# Shaping an antibody Fv against Arabidopsis GNAT10

The starting design was a 226-residue antibody Fv with no reliably predicted position on its target, the chloroplastic GCN5-related N-acetyltransferase 10 (GNAT10) of Arabidopsis thaliana. Every structure and effect on binding described here was computed rather than measured.

Target: CASTESLTSLTQNNAAEIELKYLVSQHGWDVRRLNRDDEDEIRRVSLVQAEAFHIPLALFDDFFFMFFQAEVLSALLYKLKNSPPDRYACLVAEQTSETETLSSSSVVGVVDVTAQTESSVLRYFPGVEEYLYVSGLAVSKSQRRKKMASTLLKACDVLCYLWGFKLLALRAYEDDAAARNLYSNAGYSVVETDPLWTSTWIGRKRRVLMSKRFS

Starting Fv: VH: EVQLVESGGGLVQPGGSLRLSCAASGFTFSDYYIHWVRQAPGKGLEWVAYIYSSGSYTYYADSVKGRFTISADTSKNTAYLQMNSLRAEDTAVYYCAREWELPDAFDIWGQGTLVTVSS VL: DIQMTQSPSSLSASVGDRVTITCRASQSISSYLAWYQQKPGKAPKLLIYAASSLQSGVPSRFSGSRSGTDFTLTISSLQPEDFATYYCQQSYSTPYTFGQGTKVEIK

Here is the predicted structure of the unmutated complex.
Amino acid sequence: CASTESLTSLTQNNAAEIELKYLVSQHGWDVRRLNRDDEDEIRRVSLVQAEAFHIPLALFDDFFFMFFQAEVLSALLYKLKNSPPDRYACLVAEQTSETETLSSSSVVGVVDVTAQTESSVLRYFPGVEEYLYVSGLAVSKSQRRKKMASTLLKACDVLCYLWGFKLLALRAYEDDAAARNLYSNAGYSVVETDPLWTSTWIGRKRRVLMSKRFS
Amino acid sequence: EVQLVESGGGLVQPGGSLRLSCAASGFTFSDYYIHWVRQAPGKGLEWVAYIYSSGSYTYYADSVKGRFTISADTSKNTAYLQMNSLRAEDTAVYYCAREWELPDAFDIWGQGTLVTVSS
Amino acid sequence: DIQMTQSPSSLSASVGDRVTITCRASQSISSYLAWYQQKPGKAPKLLIYAASSLQSGVPSRFSGSRSGTDFTLTISSLQPEDFATYYCQQSYSTPYTFGQGTKVEIK
């Protein structure tokens, strides 16, 4: 294991440049940035995201899931390649080795954090020029009642502080009470609900804009 | 019907050891975090440790780290607190409590068991 | 560690009074705060979670609110069964910490 002396060189980097540093370790979860040099980890993250957001089809579902996962992977690789390290992070949750004898260090939860300047959000926050947008929060279905989602959200708070932002924002579906309760418990408040006419043809799914402000 | 029952408290000399049990009934034990919280006579509440009931995760307060070990046996729906190298300041009523993912609060508490560390 | 500072440490009140207890966190804890009631010789009982959400089975005269790092428990009309000690507790980060308690006594 690494000694204090072996970790000293990592602490000399700017906070935005430090890789593999745990942002939060709580409830048996370690949350860190995705290791962009680890192809297996990137593929695992894309699988966690794809499983969380895939809409199963009655026929040929395995075939369509493979294409969906490929699209998710492609989008993730694009963001990792083309985003500055202090304006985008994919945060990953893995089991803490110190409290578990499992040999796996596999990623089981993810969330994306992106610096944004969209006027659809900023109009509600005079004096704020940019914010961090939280998206793609996904946890492995095999992990239940383990506080992984709340730990990922706490890591977003830490990142917001480290990068010097004053505002976190996200959107949740209006009819998803579990997600809205999760975010409300994490200190997010409703700012605005999508207008009714923005619902898609196949679903009348309205979203709510939620935000968390830091003083 | 949803219950936590502590047992194993008693009088012990400084440096001694004691094992507390927290037996659960009326809920699916393996789905919850179980905490130990203590209260010295006439004092407030102090968090001690927790375990995810499958035994996967444990965390300890600095005041007990290295001396106390929390464990669980899901086949018996029971959590345990092994207390070693006991000190006078460990004298307290020890409660076990249940925490669920949401709302991050202790919704069920046991009745408590008294541990007295005295020569 | 996050320090939770409760005030007052004790208060005297009459049945029917409006009672307010304040808890201040040493840093932001979002809405990760719970309130407990404890009577002598009994285990604590959860009243409020997530700063303002009322636990099932708890009378509506209890309410919680948050302003920044200041949290308030309010009992709108004190009843005889409400004479107890009240604790706040943060669950934002380990170690979880409690306020020192507020004892509500009969005037």

HC and LC mark the binder's heavy and light chains, each numbered sequentially. Residues without a chain label belong to the target.

## HC Y52→S and HC L102→M

HC Y52→S with HC L102→M had no predicted effect on binding. Removing a ring from CDR-H2 and making a CDR-H3 side chain more flexible left the Fv without a defined site, so the starting sequence remained the working design.

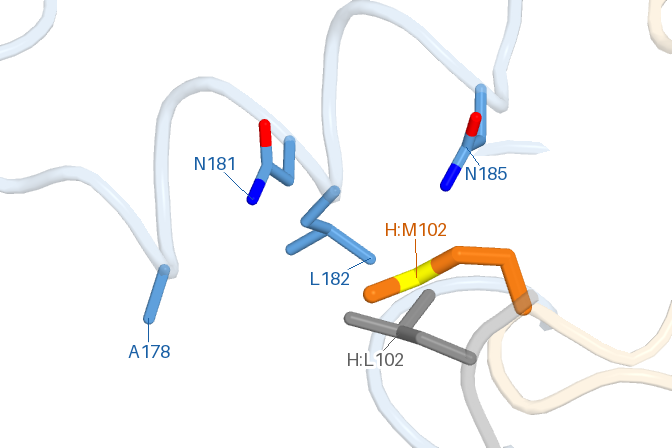
HC L102→M near target A178, N181, L182 and N185, with the old side chain gray, the new one orange and target residues blue. Each close-up shows one of several predicted models, with close polar atoms joined by dashes; the text follows the consensus of the predictions, so the two can differ.

## HC Y59→T and LC T94→Y

For the HC Y59→T, LC T94→Y mutant, modelled affinity stayed equally poor. CDR-H2 lost a tyrosine and CDR-L3 gained one, but no dependable interface emerged. Neither substitution was kept.

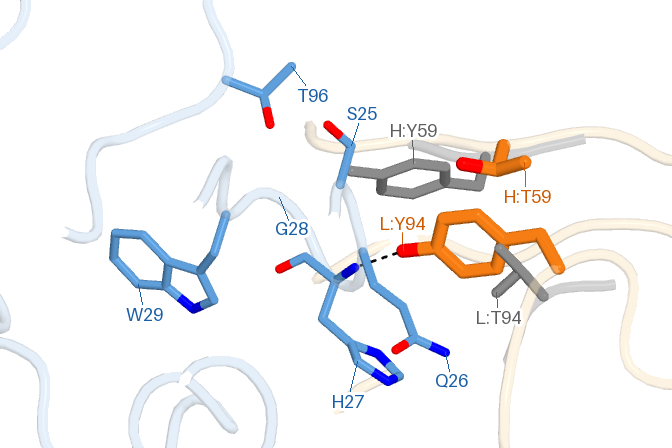
LC T94→Y and HC Y59→T, with target Q26, H27, G28 and W29.

## HC Y52→S and LC S30→Y

HC Y52→S with LC S30→Y came out level with the working design in the prediction. An extra aromatic ring in CDR-L1, paired with the smaller CDR-H2 residue, still left the placement uncertain. The starting sequence stayed.

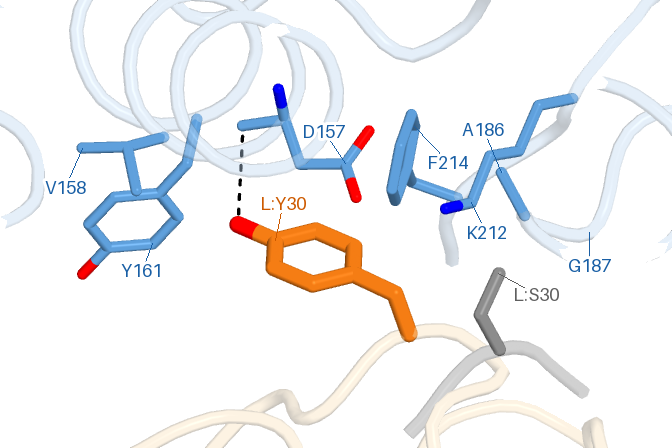
LC S30→Y, with target D157, V158, Y161 and K212.

## HC D104→E and LC Y92→W

HC D104→E with LC Y92→W brought a large predicted improvement and became the working design. The Fv now sat on a defined surface of helices and adjoining loops. HC E104 formed a salt bridge with K154, while LC W92 lay against K154, D157 and V158 and made backbone hydrogen bonds to Q26 and K154.

Both CDR3 loops thus converged on one lysine. Glutamate's extra methylene plausibly helped it reach the charge, and the indole offered a broader surface to the helix. Since the substitutions arrived together, neither could take sole credit.

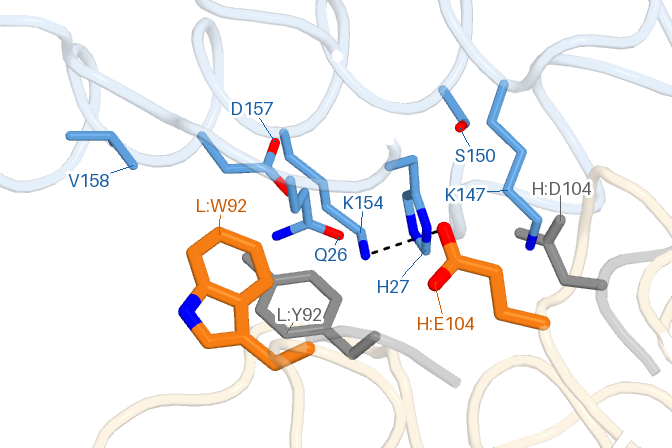
LC Y92→W and HC D104→E, with target Q26, K154, D157 and V158.

## LC Y32→W

The LC Y32→W form was predicted to grip the target about as tightly as the working design. Tyrosine had rested against K154; tryptophan kept that contact, reached S150 and A186, and hydrogen-bonded to D157. Contacts also appeared elsewhere, including a hydrogen bond from HC E104 to H27. Why these additions brought no gain was unclear, and the mutant was set aside.

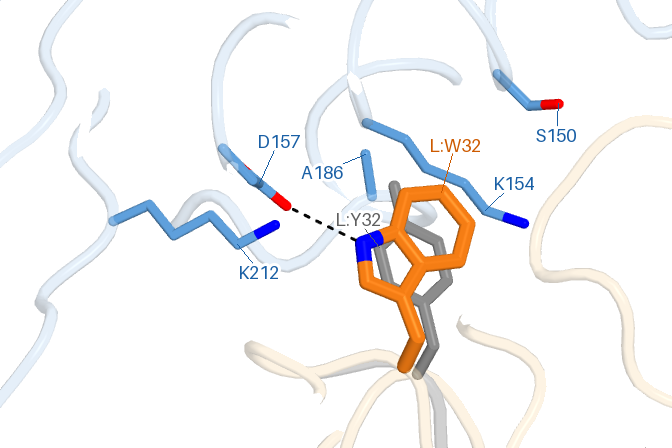
LC Y32→W, with target S150, K154, D157 and A186.

## HC Y52→D, HC E104→D and LC W92→Y

When HC Y52→D, HC E104→D and LC W92→Y were introduced, the modelled complex was far weaker. The Fv lost its defined placement. Two substitutions undid the pair around K154, which probably sufficed to explain this, although the third removed a tyrosine that had touched K146 and bonded to the R145 backbone. All three were discarded.

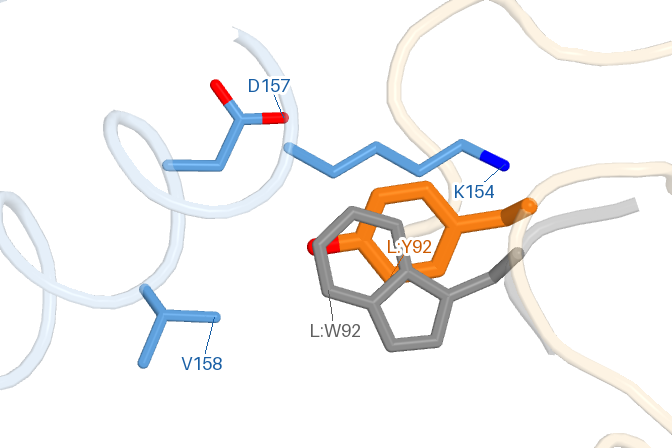
LC W92→Y, with target K154, D157 and V158.

## HC E101→D and HC L102→R

HC E101→D with HC L102→R weakened predicted binding and was dropped. HC E101 had lain along R145 and K147, and HC L102 against S150, L182 and N185. Their replacements only hydrogen-bonded to N185, and the salt bridge from HC E99 to K147 disappeared. Arginine may have suited this partly nonpolar patch, flanked by basic residues, poorly, but its effect was not isolated.

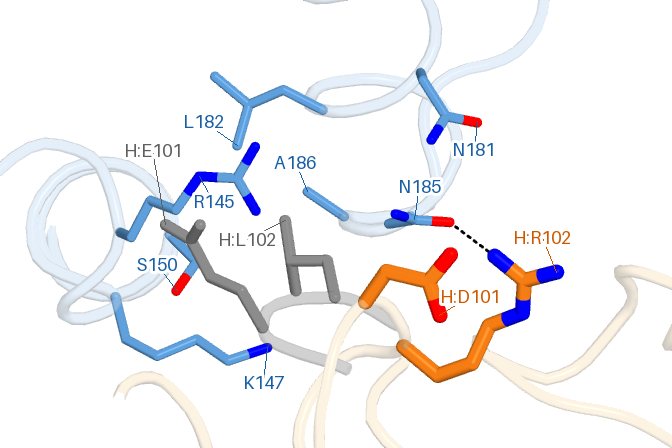
HC E101→D and HC L102→R, with target R145, K147, S150, L182 and N185.

## HC E101→D, LC A34→N and LC S53→Y

For the mutant combining HC E101→D, LC A34→N and LC S53→Y, computed affinity improved, and all three entered the working design. HC D101 lay against K146 and K147 and hydrogen-bonded to S150, keeping an acid beside the basic loop. LC S53 had only grazed S184, whereas tyrosine leaned on it and bonded to the Y188 backbone. LC position 34 made no persistent target contact either way.

Aspartate was evidently acceptable at HC 101, which strengthened the suspicion against arginine in the previous mutant.

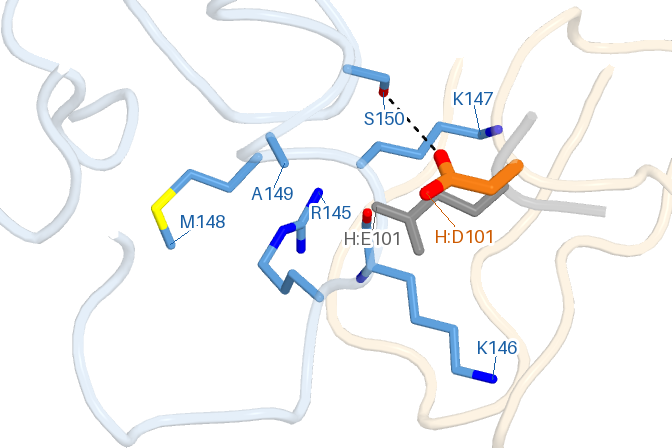
HC E101→D, with target R145, K146, K147 and S150.

## HC D101→Q, LC S31→L and LC W92→D

HC D101→Q, LC S31→L and LC W92→D together came out far behind the working design in the calculation and were rejected. No trustworthy placement remained. Leucine lacked the hydroxyl of LC S31, which had bonded to K212 and the A186 backbone. Aspartate at LC 92 replaced a broad ring with a charge that D157 could repel, and glutamine neutralized an acid near K147. Any of these could have contributed.

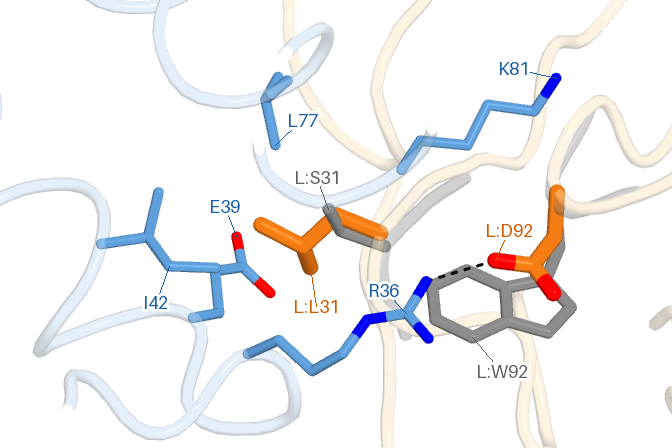
LC W92→D and LC S31→L, with the earlier binder superposed on the mutant's pose, near target R36, E39, I42, L77 and K81.

## LC Y53→S

LC Y53→S alone was a predicted wash, and the working design kept its tyrosine. Serine gave up the contacts with S184 and Y188 at no evident cost. The earlier gain therefore probably owed more to HC D101, LC N34 or both.

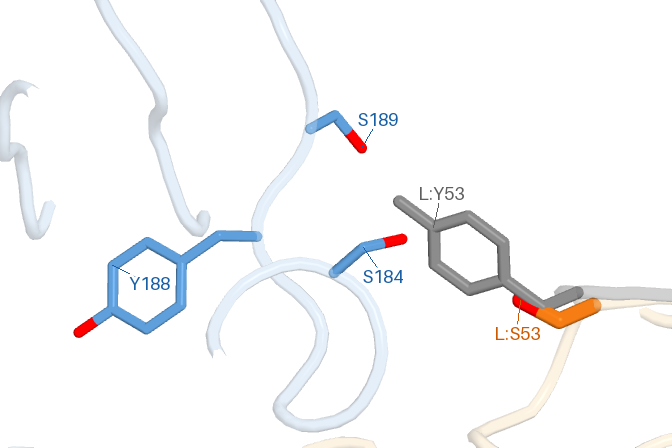
LC Y53→S, with target S184, Y188 and S189.

## HC Y52→S, HC Y59→N and LC Y53→S

The form carrying HC Y52→S, HC Y59→N and LC Y53→S was expected to hold the target about as tightly as before. HC 52 lost its contact with R144, LC 53 merely brushed S184, and HC 59 had no lasting contact as either residue. These three tyrosines appeared dispensable, but the working design stayed unchanged.

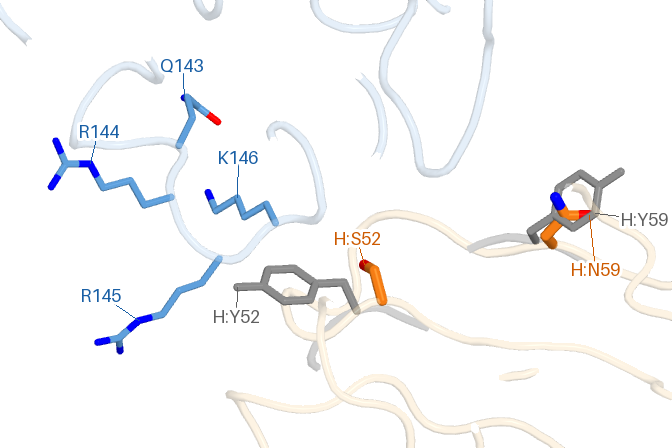
HC Y52→S and HC Y59→N, with target Q143, R144, R145 and K146.

## HC L102→M, LC S28→T and LC Y32→W

When HC L102→M, LC S28→T and LC Y32→W were introduced, the modelled complex was slightly tighter, and this became the working design. Leucine had contacted S150 and N185. Methionine lost a backbone hydrogen bond to N185 but also reached A149, L153, L182 and A186, as suited a flexible nonpolar chain lying between helices.

LC T28 touched Y161 just as serine had, and LC W32 again bonded to D157. Because that tryptophan had been neutral alone in an earlier background, methionine was a plausible but unproven source of the small gain.

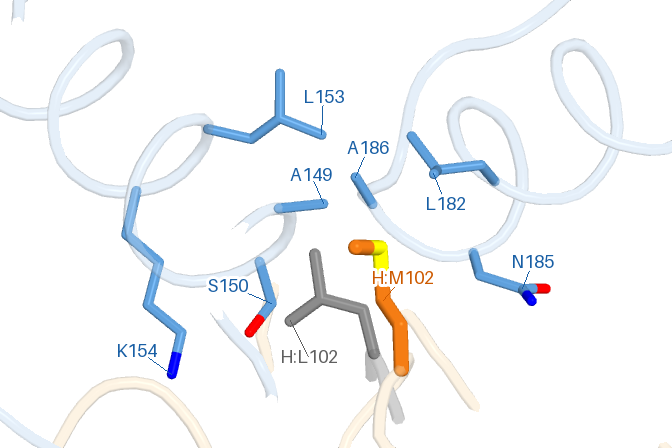
HC L102→M, with target A149, S150, L153, L182, N185 and A186.

## HC Y50→D and LC S31→Q

HC Y50→D with LC S31→Q sharply weakened predicted binding, and neither was kept. The Fv no longer had a clear position. HC Y50 had both packed against and hydrogen-bonded to H27, which a short aspartate might not reach. Glutamine could form hydrogen bonds, but may have been too long for the place LC S31 occupied beside A186 and K212.

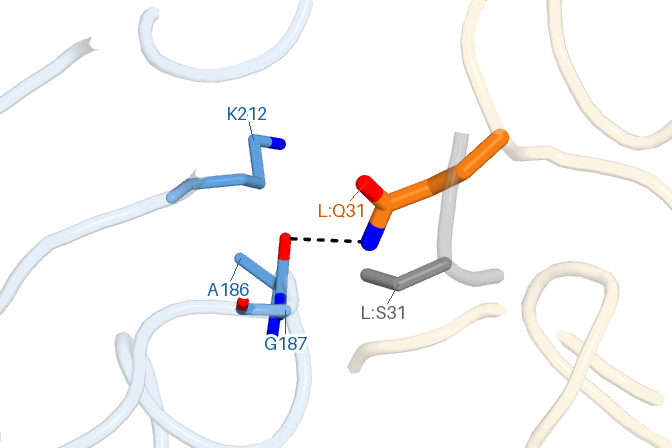
LC S31→Q, with target A186, G187 and K212.

## HC D101→Y, LC W32→H and LC S93→T

For the HC D101→Y, LC W32→H, LC S93→T mutant, computed affinity declined steeply, and the working design stood. The placement again became uncertain. Tyrosine put a bulky neutral ring where an acid had met R145 and K147, and histidine offered less surface to S150, K154 and A186. LC S93 had scarcely contacted Q26, making it a less obvious cause.

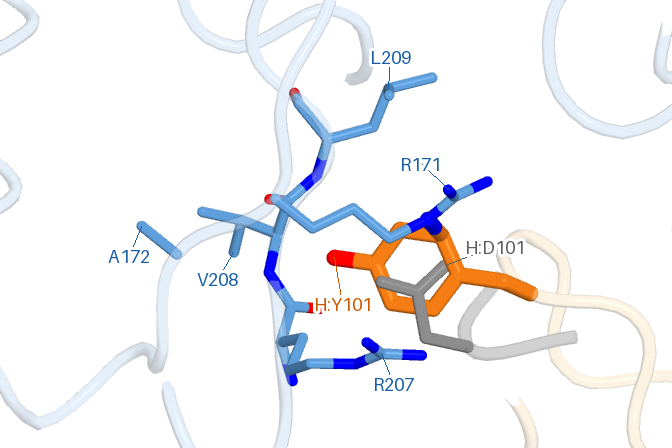
HC D101→Y, with the earlier binder superposed on the mutant's pose, near target R171, A172, R207, V208 and L209.

## What GNAT10 wants from a binder

The best design carried HC E101→D, HC L102→M, HC D104→E, LC S28→T, LC Y32→W, LC A34→N, LC S53→Y and LC Y92→W. It had a confidently modelled interface and was predicted to bind far better than the start.

Final Fv: VH: EVQLVESGGGLVQPGGSLRLSCAASGFTFSDYYIHWVRQAPGKGLEWVAYIYSSGSYTYYADSVKGRFTISADTSKNTAYLQMNSLRAEDTAVYYCAREWDMPEAFDIWGQGTLVTVSS VL: DIQMTQSPSSLSASVGDRVTITCRASQTISSWLNWYQQKPGKAPKLLIYAASYLQSGVPSRFSGSRSGTDFTLTISSLQPEDFATYYCQQSWSTPYTFGQGTKVEIK

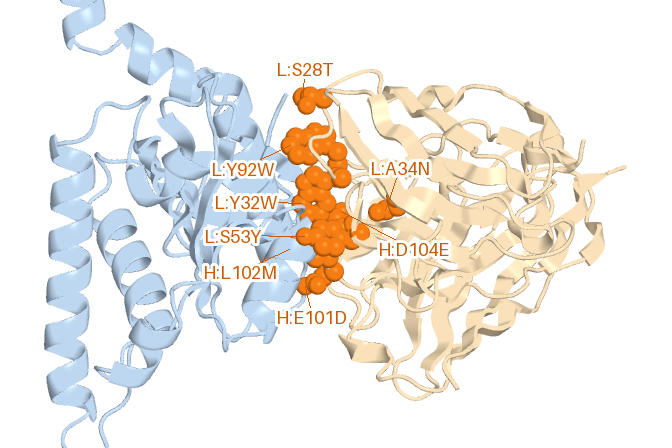
The whole complex, with the target pale blue, the binder pale orange and side chains differing from the start as orange spheres.

Above all, the predictions favored glutamate at HC 104 together with tryptophan at LC 92, giving K154 a counter-charge and its helix a broad aromatic face. They also favored acids at HC 31, HC 99 and HC 101 along the basic R145–K147 loop, and a nonpolar residue, perhaps best methionine, at HC 102 near L153 and L182. Tyrosine at HC 50 and a small hydroxyl at LC 31 supplied hydrogen bonds, and either tyrosine or tryptophan served at LC 32. HC 52, HC 59 and LC 53 accepted smaller polar residues.

The warnings all came from combined substitutions, so individual blame remained uncertain. The predictions disfavored mutants that undid the pair around K154, removed the acid at HC 101, put arginine at HC 102, enlarged LC S31, placed histidine at LC 32, or replaced the ring at HC 50 or LC 92 with aspartate.